# Shaping a minibinder against phosphoenolpyruvate synthase

The target is a bacterial phosphoenolpyruvate synthase, the enzyme that converts pyruvate to phosphoenolpyruvate. The sequence used here may cover just one domain.

Target sequence: MVQSEVSGICFTVHPVTKDYDQMIIEAGFGLGEAIVSGQITPDTYVIHKKKLTLLEVNVSEQSLAIVRGAKGTVHKKLNTKVGSKQKLNGKQIMELANLCLKIESHYRHPQDIEWTFSRKKFYITQSRPITTL

Starting binder, 64 residues: PSRAQAYFMRQLRRVRRPFERFARRRGIDAAEVFREGVLSERDQRAFVRYLRRHYPAEARRLPW

The predicted pose of the binder on its target:
Amino acid sequence: MVQSEVSGICFTVHPVTKDYDQMIIEAGFGLGEAIVSGQITPDTYVIHKKKLTLLEVNVSEQSLAIVRGAKGTVHKKLNTKVGSKQKLNGKQIMELANLCLKIESHYRHPQDIEWTFSRKKFYITQSRPITTL
Amino acid sequence: PSRAQAYFMRQLRRVRRPFERFARRRGIDAAEVFREGVLSERDQRAFVRYLRRHYPAEARRLPW
Repeated sequence: MVQSEVSGICFTVHPVTKDYDQMIIEAGFGLGEAIVSGQITPDTYVIHKKKLTLLEVNVSEQSLAIVRGAKGTVHKKLNTKVGSKQKLNGKQIMELANLCLKIESHYRHPQDIEWTFSRKKFYITQSRPITTL
Repeated sequence: PSRAQAYFMRQLRRVRRPFERFARRRGIDAAEVFREGVLSERDQRAFVRYLRRHYPAEARRLPW
């Protein structure tokens, strides 16, 4: 059984402004399905792609996480102290950003990337072209 | 709804009242937007401009 410690989404183009020079990373504790289903508000990190700099960090409080249990997934309550912490540190954020830039370069098209972080490593679980540009 | 729509809607919920006012001016049914989880990209950009102009403190707190 592999437990996801942090999971999220990366848009290699800003999904609202369509700014090609920006990348958005969303991150939450536990499994990414909590973000996708709208059960939590993730952290949001804004990266300048050309400068490879972290422009903005928006930390959100997370009161629950979806984690793997013995019989599938379970909801785990997070106290305020834990749930208010930044989900990835700056080094991890930039590591993920570089990985996602390589994926965008490979496909030669902006990507909507699903990822997870476990045991000090990032895993890409899905990558899809952003088609609404 | 796409992941991009979901991203926008997550930020929108943080500025619900400004959006309700914007929606009234534009003839947009705000309740339907929150229910369906979709707002056209044209209206998304219009709301971002509106928020920056009329609610700059709120706008600065969003990753827009």

The target's site consists mainly of strands and loops. It offers nonpolar side chains, including Phe11, Pro15, Val16 and Ile24, alongside the acidic Glu26, Asp112 and Glu114. The starting binder meets it chiefly through helix 1, with further contacts from helix 4 and the C-terminal loop.

All structures and binding changes here are computed predictions, not laboratory measurements. Each step makes one replacement in the incumbent, meaning the best design so far.

## 1. Ala4Glu

Binder Ala4, in helix 1, only grazes target Phe11 and Pro15. Replacing it with glutamate is predicted to be neutral, so alanine stays. The longer side chain rests against those residues but brings a negative charge near target Asp112. Better packing and charge repulsion may cancel out.

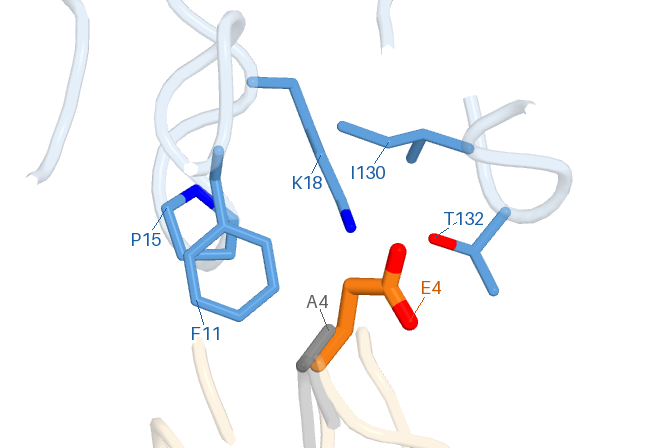
Ala4Glu, with the old side chain in gray, the new one in orange, and target residues including Phe11, Pro15 and Lys18 in blue. These views use one predicted model apiece and draw its polar contacts as dashes; the text counts only contacts that most of the models share.

## 2. Arg60Asn

Asparagine replaces binder Arg60, a helix 5 residue with no lasting target contact. The variant scores about level with the incumbent and is not kept. Asparagine finds no steady partner either, which probably explains the indifference.

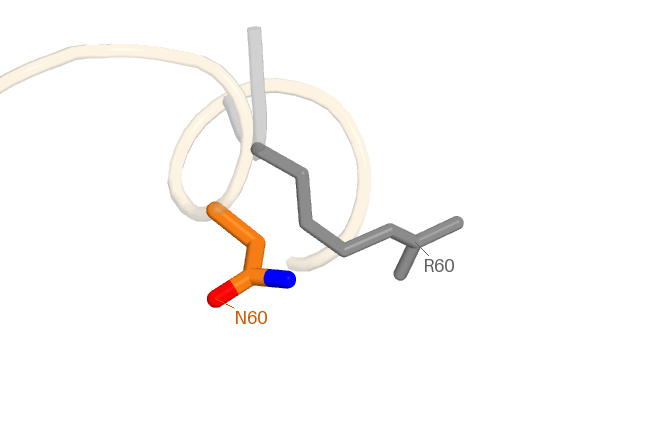
Arg60Asn, with no target residue near enough to be drawn.

## 3. Gln44Tyr

Binder Gln44, in helix 4, lightly brushes target Pro15 and Val16. Tyrosine here is computed to be unfavorable, and glutamine remains. The variant cannot be placed on the target with confidence, so there are no reliable contacts to explain the decline.

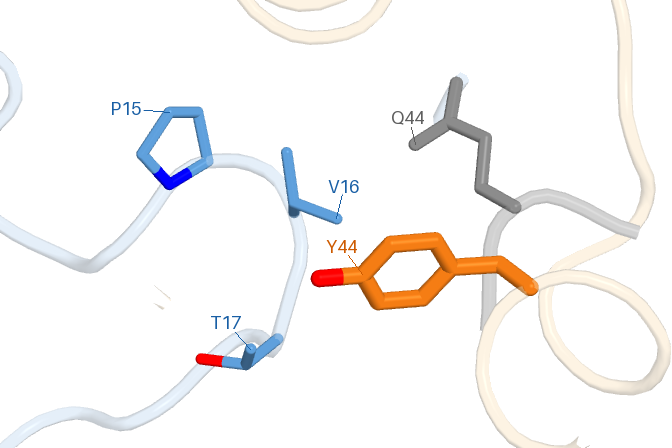
Gln44Tyr beside target Pro15, Val16 and Thr17.

## 4. Ala4Phe

Binder Ala4, still just within reach of target Phe11 and Pro15, now becomes phenylalanine. The replacement is predicted to be beneficial and is carried forward.

The ring packs against target Phe11, Pro15, Lys18, Ile130 and Leu133. It probably fills space that a methyl group leaves empty, without glutamate's charge. Nearby contacts adjust: binder Arg3 loses target Ile9 and a hydrogen bond to Gln126, while binder Arg10 trades its hydrogen bond to the backbone of target Ile35 for packing against that residue.

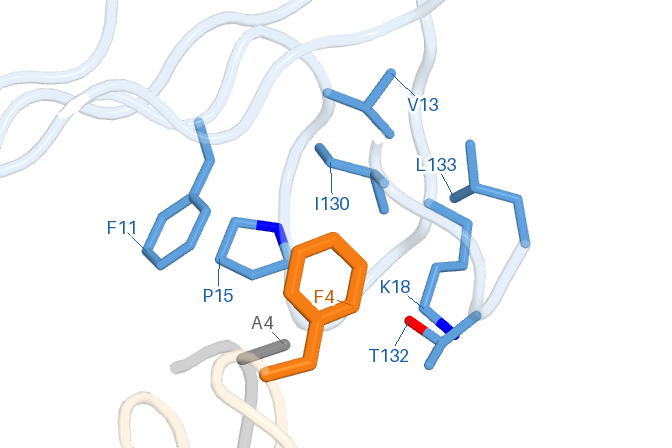
Ala4Phe among target Phe11, Pro15, Lys18, Ile130 and Leu133.

## 5. Tyr7Phe

Binder Tyr7, in helix 1, lies against target Phe11, Pro15, Val16, Ile24, Glu26 and Thr44. Phenylalanine removes only its hydroxyl group. This variant is predicted to bind much more tightly and becomes the incumbent.

The ring keeps the same neighbors, while binder Arg14 reaches target Thr41 and binder Phe8 eases away from target Val16. These small shifts do not account for so large a gain. One plausible reason is that burying a hydroxyl in a mostly nonpolar patch costs its hydrogen bonds to water, a price phenylalanine avoids.

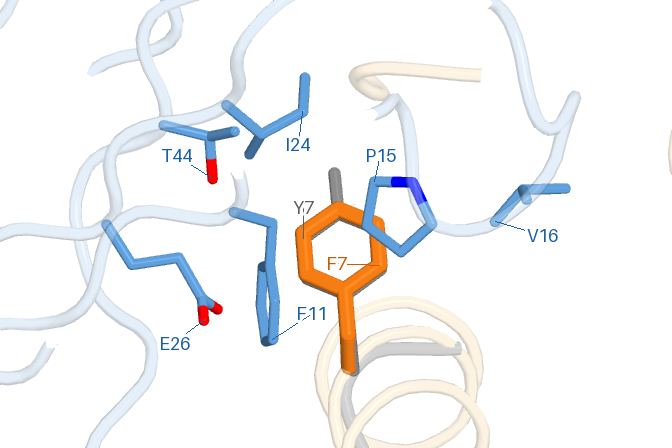
Tyr7Phe with target Phe11, Pro15, Val16, Ile24, Glu26 and Thr44.

## 6. Phe8Trp

Tryptophan replaces binder Phe8, a helix 1 residue that now only skims target Val16. The result scores far below the incumbent and is dropped. The larger ring does pack against Val16, so the contacts leave the loss unexplained. Added contact alone is no assurance of a better design.

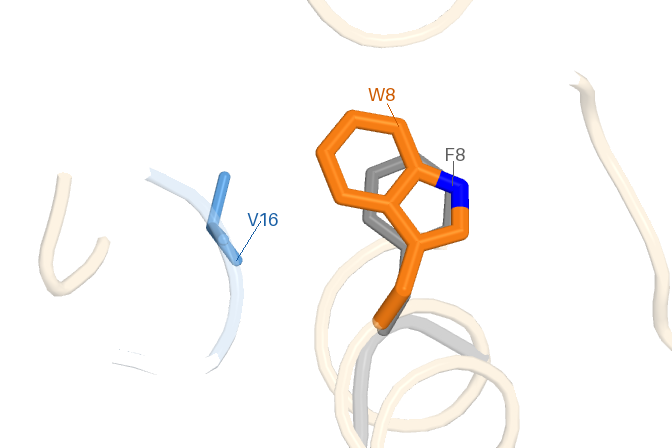
Phe8Trp next to target Val16.

## 7. Arg3Met

Binder Arg3, in helix 1, forms salt bridges with target Asp112 and Glu114 and packs against Phe11 and Asp112, although it lies near the target's positive Arg128. Methionine in its place is predicted to be strongly deleterious, so arginine stays.

Methionine touches target Phe11, Asp112 and Ile130 but has no charge to pair with the acids. Losing the salt bridges is the likely cost.

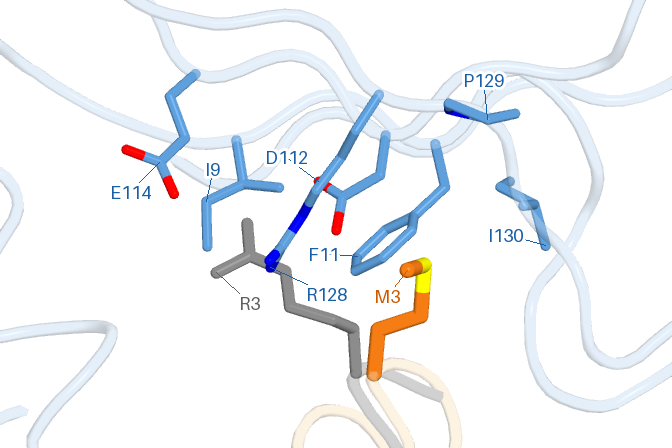
Arg3Met near target Phe11, Asp112, Glu114, Arg128 and Ile130.

## 8. Arg3Ile

The same binder arginine, paired with target Asp112 and Glu114, becomes the branched, nonpolar isoleucine. This design is predicted to bind much more weakly and is set aside.

Isoleucine finds the same packing partners as methionine and likewise forms no salt bridges. Binder Phe4 also loses target Phe11, and binder Trp64 loses target Val16. Nonpolar packing again seems a poor substitute for charge pairing.

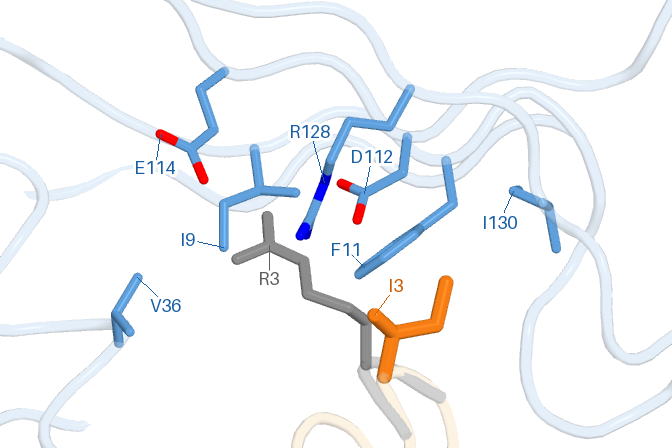
Arg3Ile with target Phe11, Asp112, Glu114 and Ile130.

## 9. Pro63Gly

Binder Pro63, in the C-terminal loop, rests on target Thr44 and hydrogen-bonds through its backbone to target His14. With glycine here, the design scores above the incumbent and takes its place.

Glycine itself makes only glancing contact with target His14, Thr17, Gln22 and Val46. Elsewhere, binder Phe8 regains target Val16, binder Arg3 shifts its packing from target Phe11 to Arg128, and binder Arg14 leaves target Thr41 and hydrogen-bonds to the backbone of Pro42. Binder Glu41 loses its salt bridge to target Lys18. Exchanging rigid proline for flexible glycine may let the wider interface settle, though no single contact clearly explains the gain.

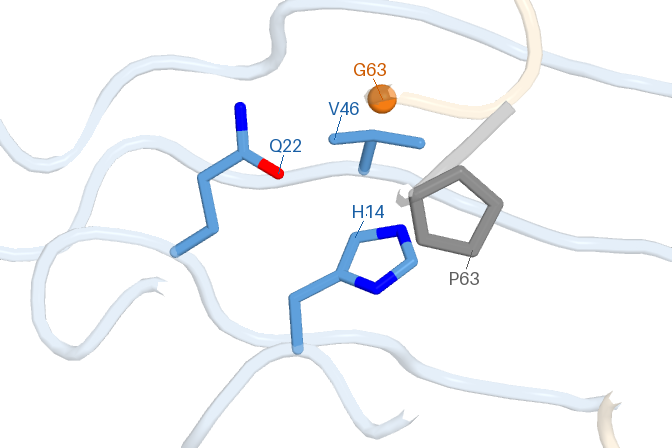
Pro63Gly near target His14, Gln22 and Val46, with the old binder laid onto the new pose.

## 10. Arg3Glu

Binder Arg3 now packs against target Asp112 and Arg128 while keeping its salt bridges to Asp112 and Glu114. Glutamate reverses its charge. The replacement is computed to be unfavorable and is not adopted.

The salt bridges disappear, the new carboxylate sits near target Asp112, and binder Phe4 loses target Phe11. Turning attraction into repulsion probably accounts for the decline.

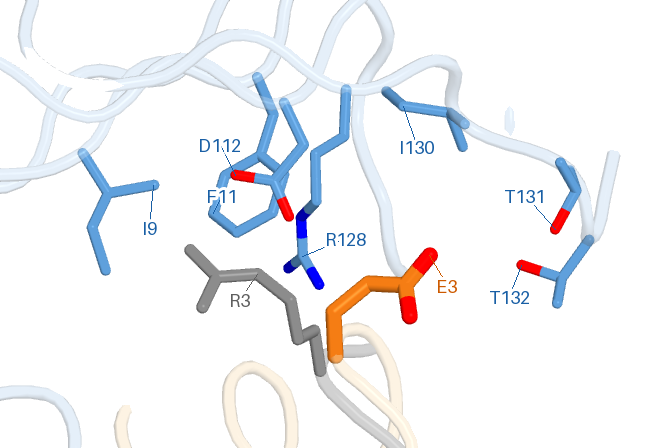
Arg3Glu beside target Phe11, Asp112 and Arg128.

## 11. Arg3Asn

Asparagine, short and polar but uncharged, replaces binder Arg3 opposite its partners, target Asp112 and Glu114. The variant scores far below the incumbent, which stands.

Asparagine hydrogen-bonds to those acids and packs against them and target Ile9 and Phe11, but the binder shifts position. Among other changes, binder Phe4 loses target Lys18 and binder Arg14 loses its bond to target Pro42, while binder Arg10 gains one to the backbone of target Ile35. Together, the position 3 variants suggest a need for a long, positive side chain. The contacts do not show why charge reversal costs less than asparagine does.

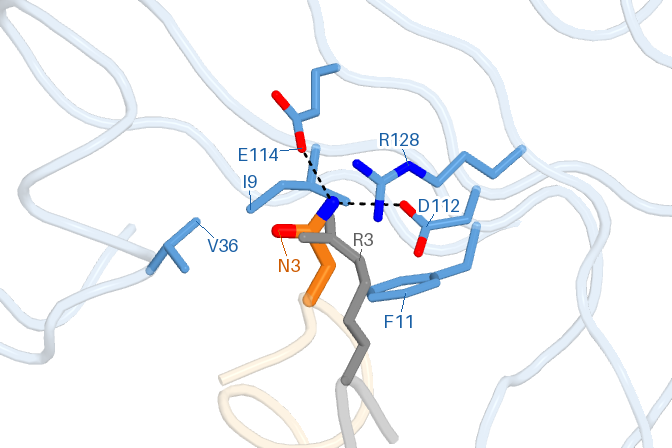
Arg3Asn among target Ile9, Phe11, Asp112 and Glu114.

## 12. Phe7Ile

Binder Phe7 covers target Phe11, Pro15, Val16, Ile24 and Glu26. Isoleucine keeps the position nonpolar but removes the ring. It is predicted to be strongly deleterious, and phenylalanine is retained.

Isoleucine reaches only target Phe11 and Pro15. Binder Phe4 also slips from target Phe11 and Lys18 while gaining Thr132, and binder Arg3 loses its packing against target Arg128. Considered alongside tyrosine, this suggests that the patch favors both the reach of a flat ring and a nonpolar tip.

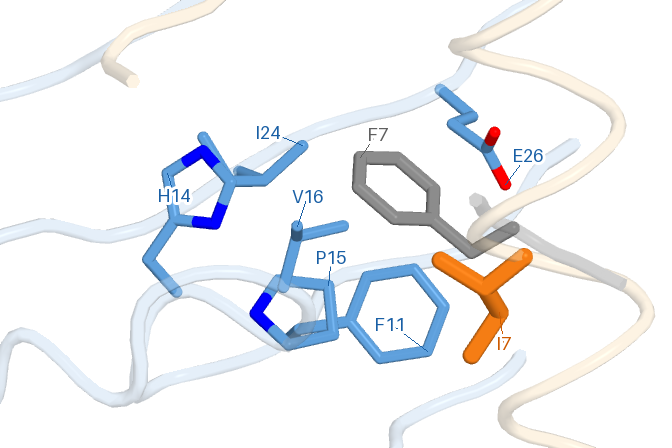
Phe7Ile with target Phe11, Pro15, Val16, Ile24 and Glu26.

## 13. Arg14Met

Binder Arg14, in helix 1, hydrogen-bonds to target Ser60 and the backbones of Pro42 and Asn58, and also leans on Asn58. Methionine here is predicted to be neutral, leaving the incumbent unchanged.

Only the packing against Asn58 survives, and binder Phe4 loses target Lys18. The hydrogen bonds may bring little net benefit because water can satisfy the same groups.

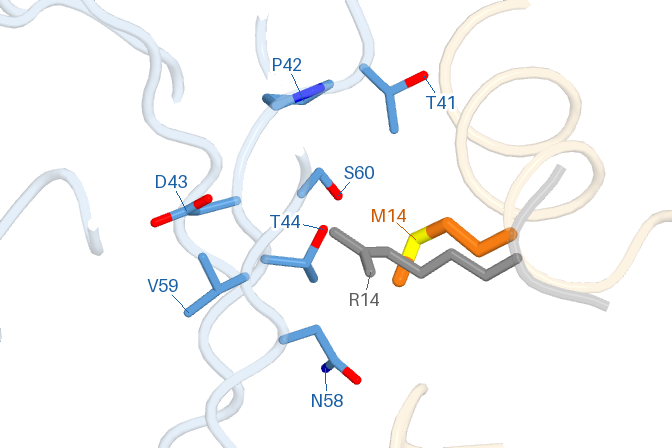
Arg14Met near target Pro42, Asn58 and Ser60.

## 14. Arg60Met

In the current incumbent, binder Arg60 lies against target Glu56 and forms a salt bridge with it. A methionine replacement scores about the same, so arginine remains. Methionine hardly reaches Glu56, which suggests that this salt bridge matters much less than those made by binder Arg3.

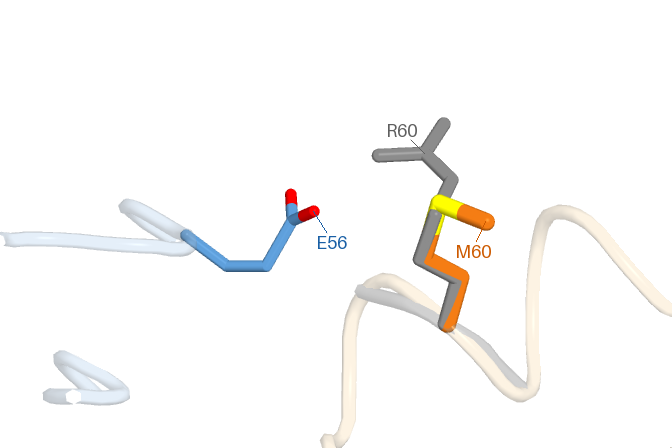
Arg60Met beside target Glu56.

## 15. Arg61Lys

Binder Arg61, in helix 5, hydrogen-bonds to the backbone of target Val57 and uses its own backbone to bond with target Asn58. Lysine, also positive, is predicted to be neutral in effect and is not carried forward.

It preserves those bonds and adds a salt bridge to target Glu56. As in step 14, pairing with this acid appears to be worth little.

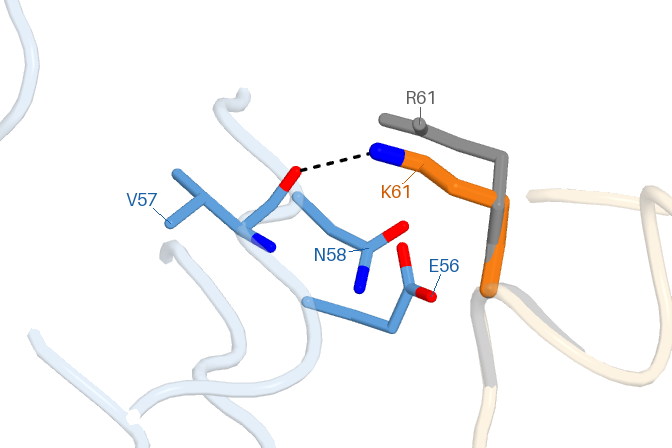
Arg61Lys with target Glu56, Val57 and Asn58.

## 16. Gln11Arg

Arginine replaces binder Gln11, a helix 1 residue in faint contact with target His14, Val16 and Thr44. The variant is predicted to bind much more weakly, and glutamine stays.

The arginine forms a salt bridge with target Glu26 and a hydrogen bond to Thr44, but the binder moves. Binder Arg3 now packs against target Ile9 and Val36 instead of Asp112 and Arg128, binder Phe7 gains target His14, and binder Phe4 loses target Lys18. Accommodating the new side chain may pull helix 1 out of a better position.

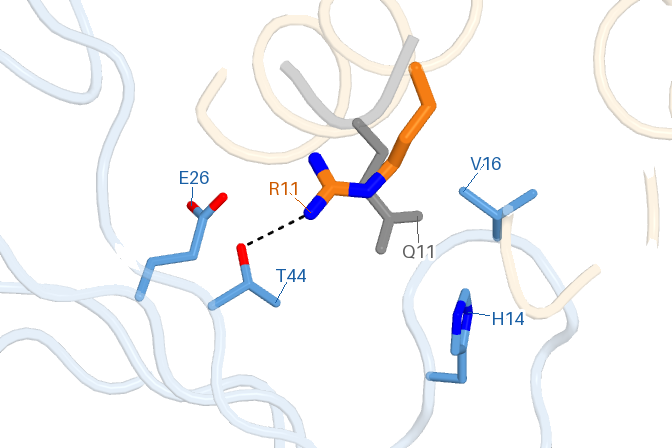
Gln11Arg among target His14, Val16, Glu26 and Thr44.

## The resulting design

The best design combines Ala4Phe, Tyr7Phe and Pro63Gly. It scores far above the starting binder, and its interface is predicted with confidence.

Final sequence: PSRFQAFFMRQLRRVRRPFERFARRRGIDAAEVFREGVLSERDQRAFVRYLRRHYPAEARRLGW

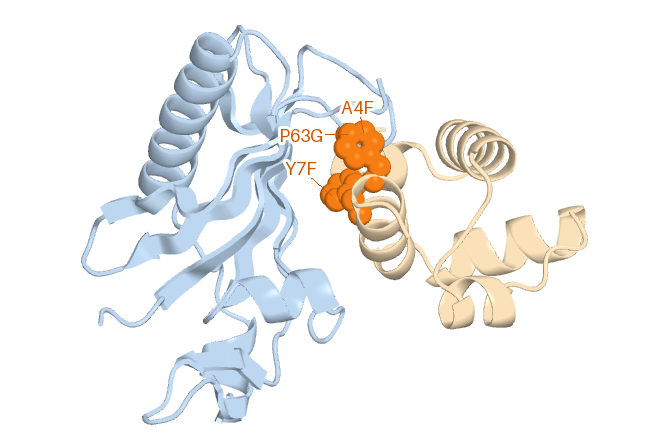
The final complex, with the target in pale blue, the binder in pale orange, and the side chains that differ from the start as orange spheres.

## What this target wants from a binder

The predictions favor an interface anchored by binder positions 3, 4 and 7 on one face of helix 1. Position 3 does best with arginine, paired with target Asp112 and Glu114. Position 4 benefits from phenylalanine spanning target Phe11, Pro15, Ile130 and Leu133. Position 7 prefers an aromatic ring without a hydroxyl, lying over target Phe11, Pro15, Val16 and Ile24. In the binder's tail, glycine is favored over proline at position 63.

Binder Arg10 pairs with target Glu26 in both the starting and final designs, although no replacement tests its importance. Binder positions 14, 60 and 61 touch the target but tolerate the replacements tried.

The predictions argue against removing the binder's positive charge at position 3 or its ring at position 7. They also disfavor tryptophan at 8, arginine at 11 and tyrosine at 44, each of which adds bulk where the earlier residue only brushes the target.